Researcher: What surface of the target does the binder cover?

Modeller: It lies across a sheet of strands and the neighbouring loops and short helices of a DUF5642 domain-containing protein from Mycobacteriaceae. All structures and binding effects here are computed predictions, not experimental findings.

Researcher: The target sequence is: MSVRKSLVASSVGLILCAQALTGCGGSQKPLDTTKLFNVQSTFGSDYKTQTKGPNDIDPKILGEQKMPPGVTFDPADCADYAANTGRPPKGVQGKMSMVSIVGGGNQLVVIAMQTDQELTYDEADAEKCRHVSFSAGKLTGYLDEVDAPEIDHVKTVGSHSEIELAGKDGQTQSRESYTFTAYMGTALVQVTANPQAVKGQAPAMVDADRARQLLVDSVSALRD

The starting binder, a 63-residue minibinder with three helices, is: FVLQINILIFLLDFIEYNDDDEIDDDTFKLAVDLIKIIIPNPFSEEKLDYYQEVIEKILEKSN

The two are predicted to dock like this:
């Protein structure tokens, strides 16, 4: 109340409510990232699940990093976007939890973070870098924006990548992956889906729709 | 961020499943560089736990 008395002069907080278009709405208690673990129950017995957390966010994962010098991008000015999209900004503190799910030829990993800062998606960089190709010698690939599930009052984004490597004999191996991210104010949920590596077998198709559903289920679990 | 991990995982599988003669020096160097970028990150430990033995062998060879 003392803080309000100094700020508001207190008309029912009309000015406070204006601040609350984003900030007053952000007066909720921090999300409990371990509620993410409830998504394990959305997978049947033919999947294996593991949980990790809650852990403090390690400051070593924060701030921008460069791709190795041998990797080139087209558009060239999308290199930093490709290397750093989804990386928390420097100085962020908070908690994170994770669920790993393996089955159906896929590995899905979902991570929830609750932080002390608004986590935002840079629309301008994303629009510029909707389609990025990259190469490093015999490795080539691309990163493309794809549809993410619509979640009420949550910004969602999706990406698809495909990586190809040419062997010495000219035969190629390739792998795709999907990432779906939900921005929830000071919280973030990210699903990645990859083929599970099996020696001597071609990679399975990635079940992108299951990954989309996992994002939806994860946001739902965290809101509950 | 996720792209770095995806490229590394692909390279680790490639290195694990192919003979040393089929892995050119540039591919091996890229894997080493990505390991050094990613491994200090606890986020990546869960995704890369399966590859721990391969990662150790790669780092030993890079010396």
């Amino acid at each position: 109340m003392s803080v309000r008395k100094s700020l508001v002069a207190s008309s029912v907080g009309l000015i406070l409510c204006a601040q609350a278009l984003t900030g007053c709405g952000g007066s909720q208690k921090p999300l409990d990232t371990t509620k993410l673990f409830n998504v394990q129950s959305t997978f049947g017995s033919d999947y294996k699940t593991q949980t990790k957390g809650p852990n403090d966010i390690d400051p070593k994962i924060l701030g921008e990093q460069k791709m190795p010098p041998g990797v080139t991008f087209d558009p060239a000015d999308c290199a930093d976007y490709a290397a750093n999209t989804g990386r928390p900004p420097k100085g962020v503190q908070g908690k994170m939890s994770m669920v790993s799910i393996v089955g159906g030829g896929n590995q899905l990993v979902v991570i929830a973070m609750q932080t002390d800062q608004e986590l935002t998606y840079d629309e301008a960089d994303a629009e510029k870098c909707r389609h990025v190709s990259f190469s490093a010698g015999k490795l080539t690939g691309y990163l493309d924006e794809v549809d993410a599930p619509e979640i009420d009052h949550v910004k969602t984004v999706g990406s698809h990548s495909e990586i190809e490597l040419a062997g010495k004999d000219g035969q190629t191996q390739s792998r795709e992956s999907y990432t779906f991210t939900a921005y929830m104010g000071t919280a973030l949920v990210q699903v990645t889906a990859n083929p599970q590596a099996v020696k001597g077998q071609a990679p399975a198709m990635v079940d992108a729709d299951r990954a989309r559903q996992l994002l939806v289920d994860s946001v739902s679990a965290l809101r509950d | 961020f996720v792209l770095q991990i995806n490229i590394l995982i692909f390279l680790l599988d490639f290195i694990e499943y192919n003979d040393d003669d089929e892995i050119d020096d540039d591919t091996f160097k890229l894997a080493v560089d990505l390991i050094k970028i990613i491994i200090p990150n606890p986020f990546s430990e869960e995704k890369l736990d399966y590859y721990q033995e391969v990662i150790e062998k790669i780092l030993e060879k890079s010396n």

Is its interaction with the target likely to be reinforced by Glu22 to Asp with Ser44 to Phe?

Modeller: Yes, likely greatly reinforced, and this design becomes the running best. Loop residue 22 only grazes target Lys168 in either form, and residue 44, in helix 3, has no lasting target contact. Elsewhere, binder Leu3 gains target Met67, and binder Gln4 trades its hydrogen bond to target Arg87 for one to the Ala83 backbone. The mutated residues' own contacts don't explain the gain.

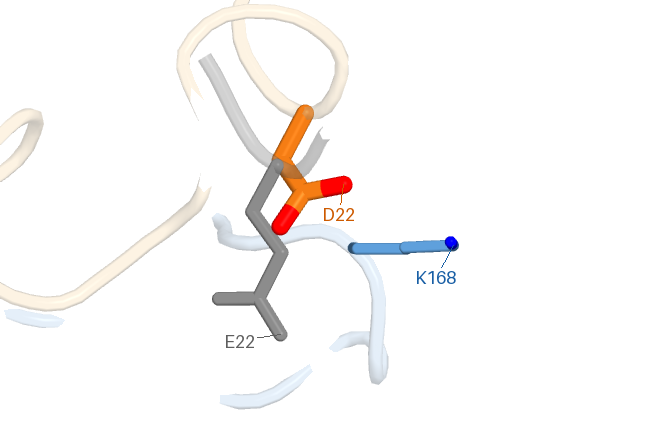
Glu22 to Asp beside target Lys168, with the old side chain gray, the new one orange and target residues blue. Here and below, any dashes link polar atoms that lie close in one sampled model; the text goes by what most predictions agree on, which may be fewer bonds.

Researcher: Predict the outcome of Asn6 to Gln with Asp26 to Glu on complex formation.

Modeller: It is predicted to be essentially unaffected. In helix 1, the longer Gln6 moves its hydrogen bond from target Ser177 to Ser161 while still touching Ser177. In helix 2, Glu26 reaches the backbone of target Gly137, which Asp26 only skims. These polar adjustments bring no net benefit, so neither is kept.

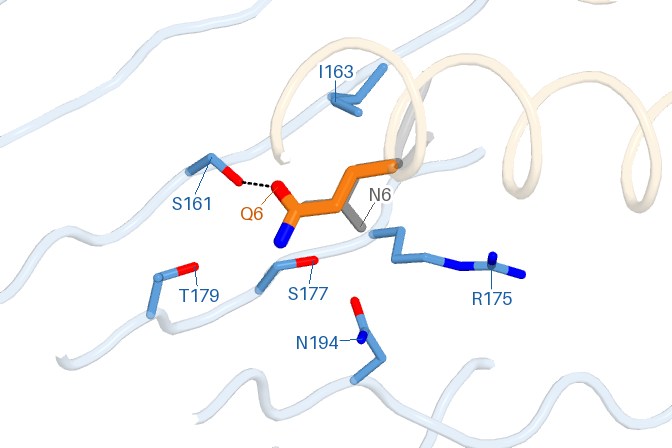
Asn6 to Gln among target Ser161, Arg175 and Ser177.

Researcher: Does Leu30 to Trp with Ile37 to Val disrupt association?

Modeller: No, predicted association is about the same, and the running best stays. In helix 2, Trp30 keeps leucine's contacts with target Pro68 and Val71, adds Ala136 and Leu139, and hydrogen bonds to the Pro69 backbone. The smaller Val37 keeps target Pro68 but loses Gln65. This nonpolar patch seems to have room for a large ring.

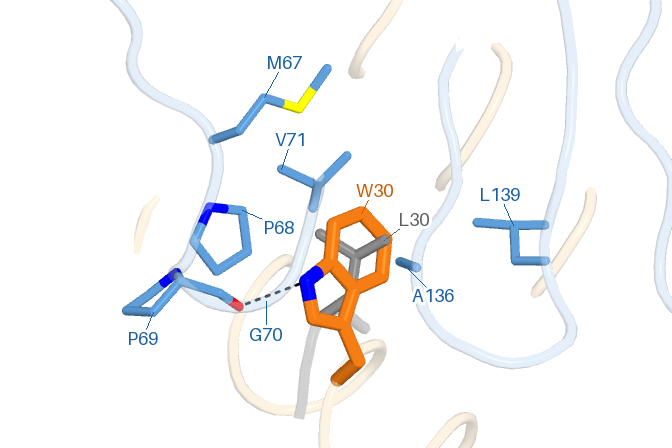
Leu30 to Trp near target Pro68, Val71, Ala136 and Leu139.

Researcher: With Asp22 to Ser and Ile37 to Glu, is the binder stronger or weaker than the running best?

Modeller: Neither; it is predicted to bind equivalently and is set aside. Ser22 gains a backbone-to-backbone hydrogen bond with target Lys168, while Glu37 loosens isoleucine's contacts with target Gln65 and Pro68. Either these changes offset each other or neither matters much.

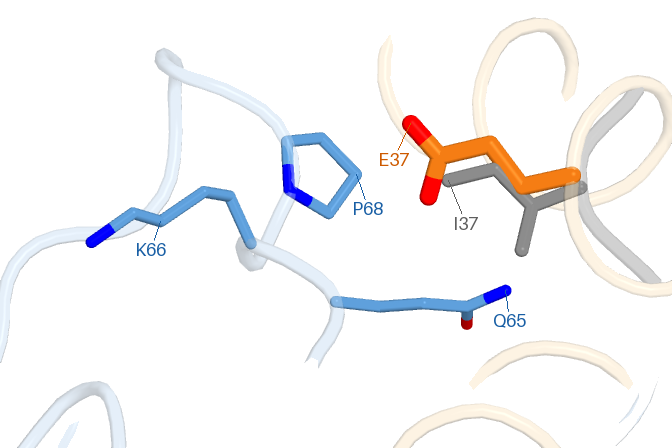
Ile37 to Glu beside target Gln65, Lys66 and Pro68.

Researcher: Is the interaction likely to be reinforced by Phe1 to Met?

Modeller: Yes, likely reinforced, and this is the new running best. At the binder's N terminus, Met1 retains the contact with target Arg87 and the backbone hydrogen bond to Ala83, and also reaches Gln65. A flexible side chain may fit here better than a rigid ring. Farther away, binder Glu16 gains a salt bridge with target Lys199.

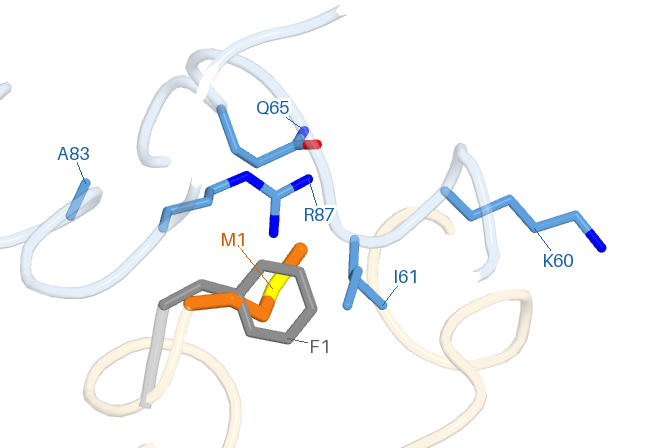
Phe1 to Met near target Gln65, Ala83 and Arg87.

Researcher: What do Ile7 to Thr and Ile9 to Val do to complex formation?

Modeller: They are predicted to leave it much as it is, and are not kept. In helix 1, Ile7 rests against target Phe134 and Ile163, whereas the smaller, more polar Thr7 touches Met67 instead. Residue 9 only brushes target Arg175 either way. Giving up those hydrophobic contacts costs surprisingly little.

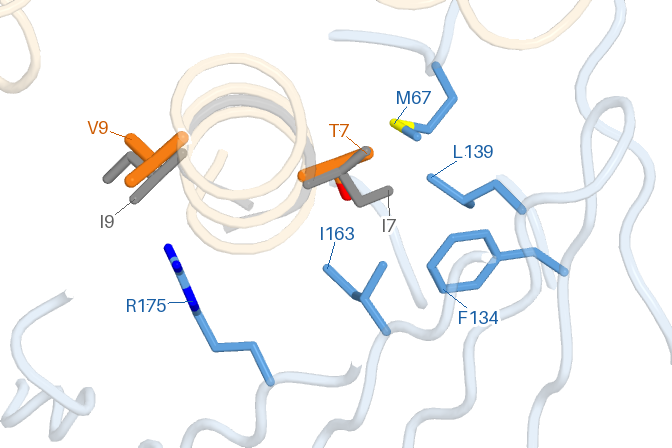
Ile7 to Thr and Ile9 to Val, with target Met67, Phe134, Ile163 and Arg175.

Researcher: Does Asn41 to Asp with Glu46 to Gln disrupt association?

Modeller: No, modelled association is about unchanged, so the running best stands. Loop residue 41 remains at the fringe of target Ile61. In helix 3, the uncharged Gln46 settles against target Met98, which glutamate only grazes. Both positions seem peripheral enough to tolerate the change in charge.

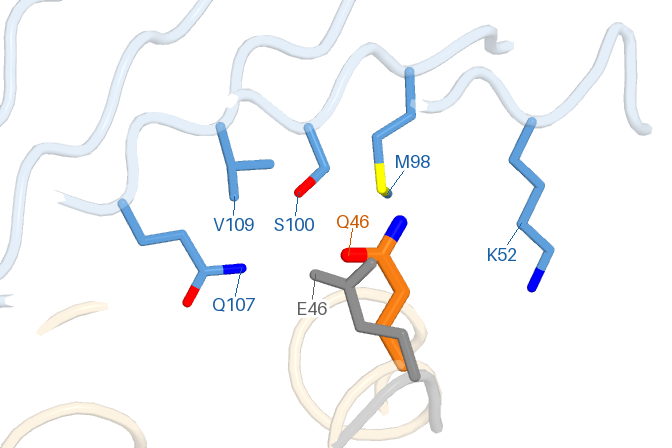
Glu46 to Gln near target Met98, Ser100 and Gln107.

Researcher: Is the Val2 to Thr design a stronger binder or a weaker one?

Modeller: Neither, by prediction, and Val2 stays. At the start of helix 1, valine leans on target Thr192, while threonine only skims Thr179, Gln190 and Thr192. Its hydroxyl finds no steady partner among these polar neighbours, but the looser contact seems harmless.

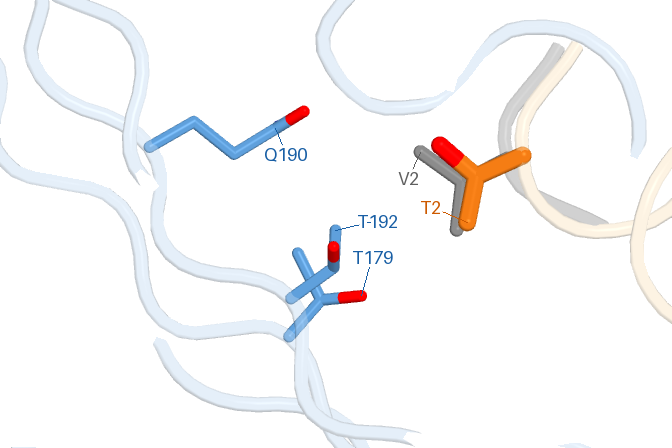
Val2 to Thr beside target Thr179, Gln190 and Thr192.

Researcher: Is the interaction likely to be reinforced by Thr27 to Gln?

Modeller: No, likely left as is, and the mutation is dropped. In helix 2, Thr27 hydrogen bonds to the backbone of target Ala136 and Lys138 and touches Leu139 and Leu165. Gln27 keeps all but the Lys138 bond, which therefore looks dispensable.

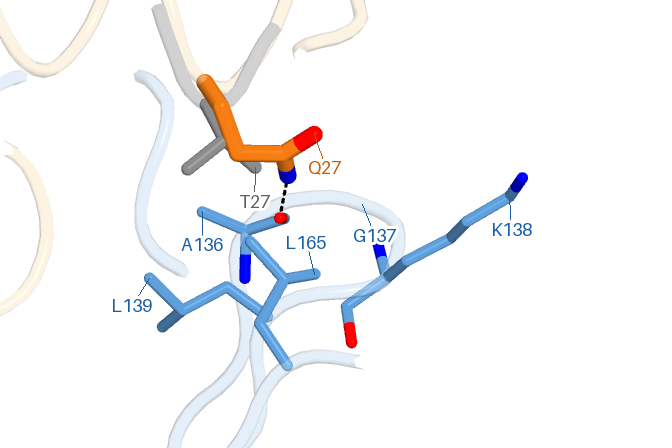
Thr27 to Gln among target Ala136, Lys138, Leu139 and Leu165.

Researcher: Predict the effect of Asn6 to Leu with Pro42 to Asp on complex formation.

Modeller: It is predicted to be disfavoured, so both are discarded. Leu6 touches target Ser177 but cannot hydrogen bond as asparagine and glutamine do. At the start of helix 3, Pro42 sits against target Asp58 and Ile61; Asp42 loses that fit and puts a negative charge near Asp58. Either mutation could be responsible.

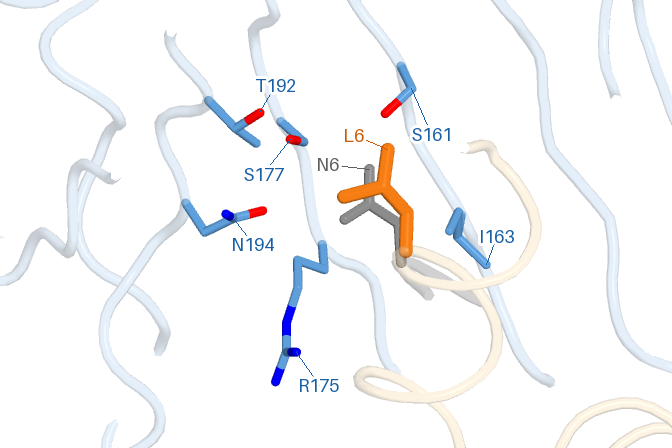
Asn6 to Leu near target Ser161, Ile163 and Ser177.

Researcher: Does Asn41 to Leu with Pro42 to Tyr disrupt association?

Modeller: Yes, it is predicted to, and the running best stays. Leu41 makes firmer contact with target Lys60 and Ile61. Tyr42 keeps target Asp58, reaches Lys52 and hydrogen bonds to Asn55, but loses Ile61. Despite the new contacts, this design fares worse, as does the other one lacking Pro42. Proline may help start helix 3, though neither design isolates it.

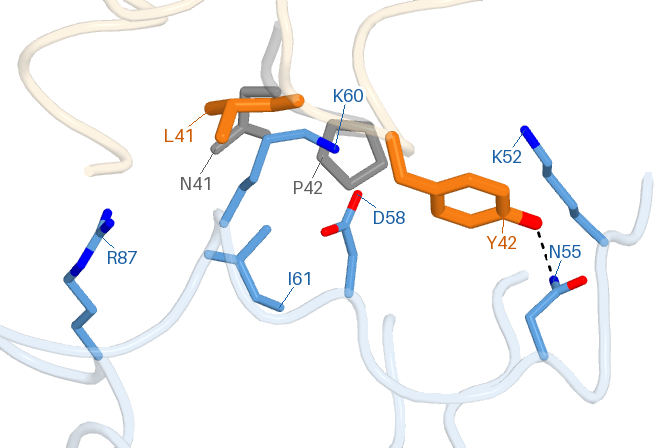
Pro42 to Tyr and Asn41 to Leu, with target Lys52, Asn55, Asp58, Lys60 and Ile61.

Researcher: With Thr27 to Ser and Phe43 to Leu, is the binder stronger or weaker?

Modeller: Stronger, by prediction, and it becomes the running best. Ser27 keeps the hydrogen bond to target Ala136 and the contact with Leu165, releasing Lys138 and Leu139. In helix 3, Leu43 keeps target Ile61 but loses Met96 and Ile111. Meanwhile, binder Asp26 meets target Gly137, and binder Asn41 hydrogen bonds to the target's Lys60 backbone. Smaller side chains may let their neighbours settle closer, but the credit can't be divided.

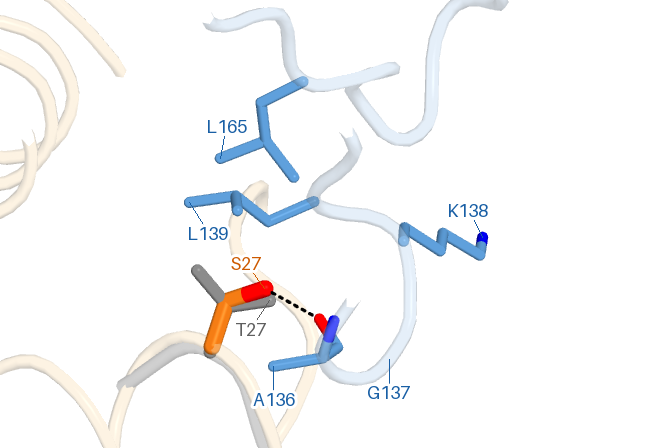
Thr27 to Ser near target Ala136, Gly137, Lys138, Leu139 and Leu165.

Researcher: Is the interaction likely to be reinforced by Met1 to Asp with Gln4 to Tyr?

Modeller: No, likely undermined, and neither is kept. Asp1 forms a salt bridge with target Arg87 but loses Gln65 and the backbone bond to Ala83. In helix 1, Tyr4 also gives up a hydrogen bond to target Ala83, bonding instead to the backbone from Gln65 to Met67. Anchoring at Ala83 may be worth more than these replacements.

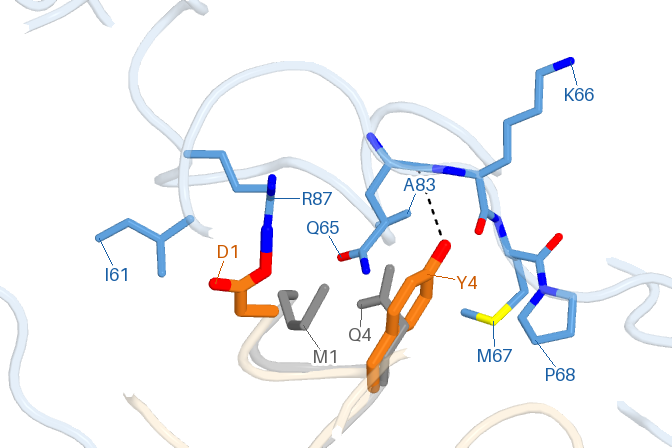
Gln4 to Tyr and Met1 to Asp, with target Gln65, Met67, Ala83 and Arg87.

Researcher: What happens to complex formation with Ile9 to Leu and Phe10 to Tyr?

Modeller: It is predicted to be disfavoured, so the running best stands. Leu9 loosens the contact with target Arg175. In helix 1, Phe10 nestles among target Leu139, Ile163 to Leu165, and Gln173 to Arg175. Tyr10 adds hydrogen bonds to the backbone of target Leu165 and Gln173 but loses Leu139 and Ser174. The hydroxyl may shift a well-seated ring, although Leu9 could contribute.

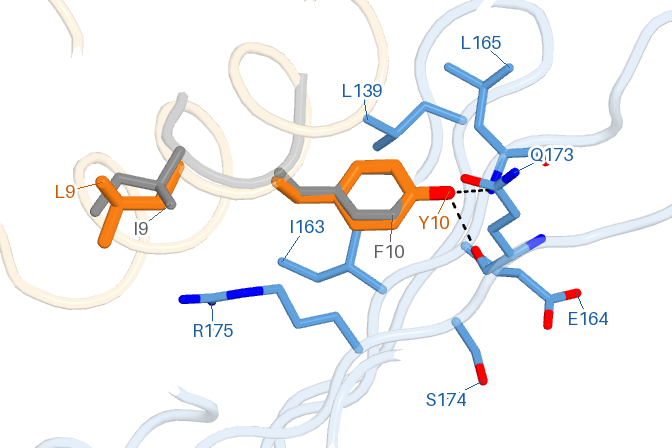
Phe10 to Tyr and Ile9 to Leu, with target Leu139, Leu165, Gln173 and Arg175.

Researcher: Does Tyr17 to Leu disrupt association?

Modeller: No, predicted association hardly changes, and Tyr17 stays. At the end of helix 1, tyrosine lies against target Lys199, whereas leucine only brushes Gln173 and Gly200. Binder Phe14 gains target Ala166 and Gly167, which may compensate.

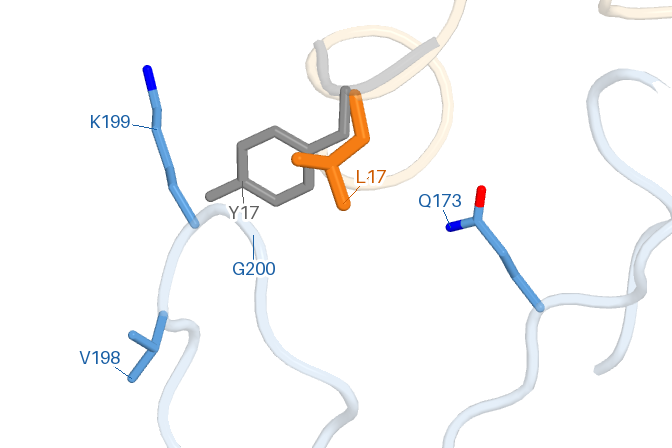
Tyr17 to Leu near target Gln173, Lys199 and Gly200.

Researcher: With Glu46 to Gln and Tyr51 to Leu, is the binder stronger or weaker?

Modeller: Much weaker, by prediction, and both are discarded. Residue 46 only skims target Met98 in either form. Tyr51, just past helix 3, grazes target Ala197, and Leu51 has no lasting target contact. Such small contact changes don't explain the drop. Since Gln46 is tolerated in an earlier design, suspicion falls on losing Tyr51, which might support the binder's own fold.

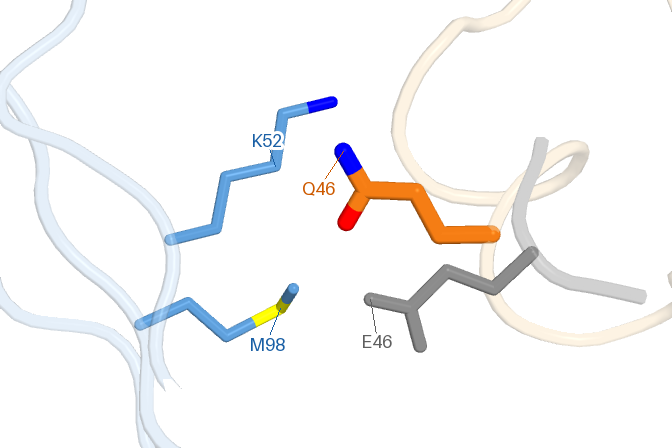
Glu46 to Gln beside target Lys52 and Met98.

Researcher: Is the interaction likely to be reinforced by Leu30 to Glu?

Modeller: No, likely severely undermined, so Leu30 stays. Leucine covers target Pro68 and Val71, and glutamate makes only glancing contact with them. Charge is probably costly against this nonpolar patch, which fits the earlier tolerance of tryptophan.

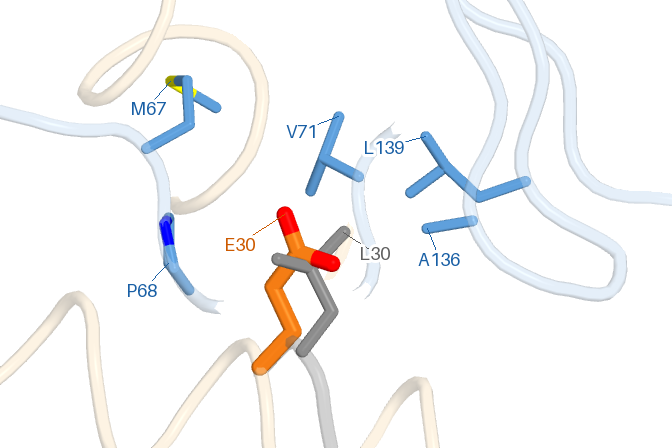
Leu30 to Glu near target Pro68, Val71 and Ala136.

Researcher: Predict the outcome of Asp26 to Glu with Leu43 to Asp on complex formation.

Modeller: It is predicted to be about unaffected, and neither is kept. Residue 26 touches target Gly137 either way, while Asp43 largely lets go of target Ile61. Position 43 apparently doesn't need a hydrophobic side chain.

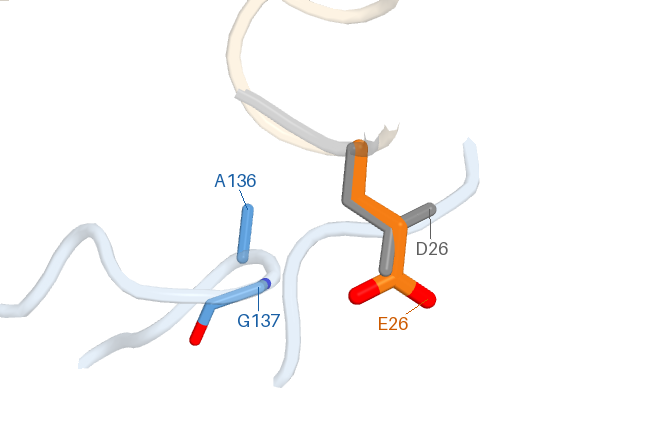
Asp26 to Glu beside target Ala136 and Gly137.

Researcher: Which design is best overall?

Modeller: The one carrying Phe1 to Met, Glu22 to Asp, Thr27 to Ser, Phe43 to Leu and Ser44 to Phe. It is predicted to bind far better than the start, with a confidently modelled interface.

Its sequence is: MVLQINILIFLLDFIEYNDDDDIDDDSFKLAVDLIKIIIPNPLFEEKLDYYQEVIEKILEKSN

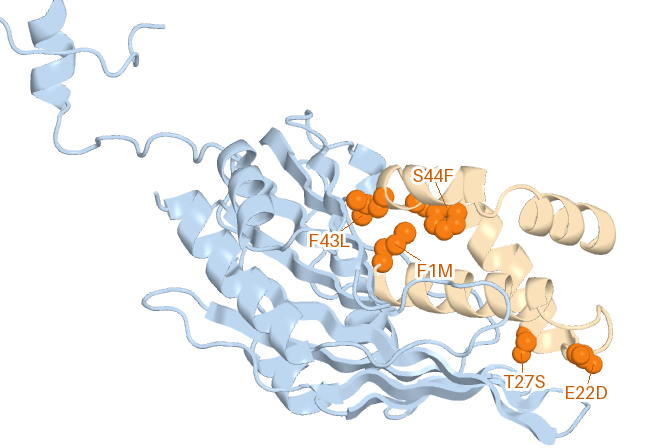
The final complex, with the target pale blue, the binder pale orange and side chains that differ from the start as orange spheres.

Researcher: What does this target want from a binder?

Modeller: The predictions favour a helix whose nonpolar face, Leu3, Ile7, Phe10, Leu11 and Phe14, covers target Met67, Phe134, Leu139, Ile163 and Leu165. They favour flexible Met1 near target Gln65 and Arg87, and a hydrophobic residue 30 against target Pro68 and Val71. Evidence from paired mutations also points to Gln4 bonding to target Ala83, a hydrogen-bonding residue 6, small Ser27, compact Pro42 and retained Tyr51. Asp22 with Phe44 gives the largest predicted gain, for unclear reasons, while positions 2, 17, 26, 37 and 43 look tolerant.

The predictions argue most clearly against negative charge at position 30. More tentatively, they argue against a hydroxyl on Phe10, replacing Pro42 or Tyr51, and trading the hydrogen bonds to target Ala83 for new polar contacts.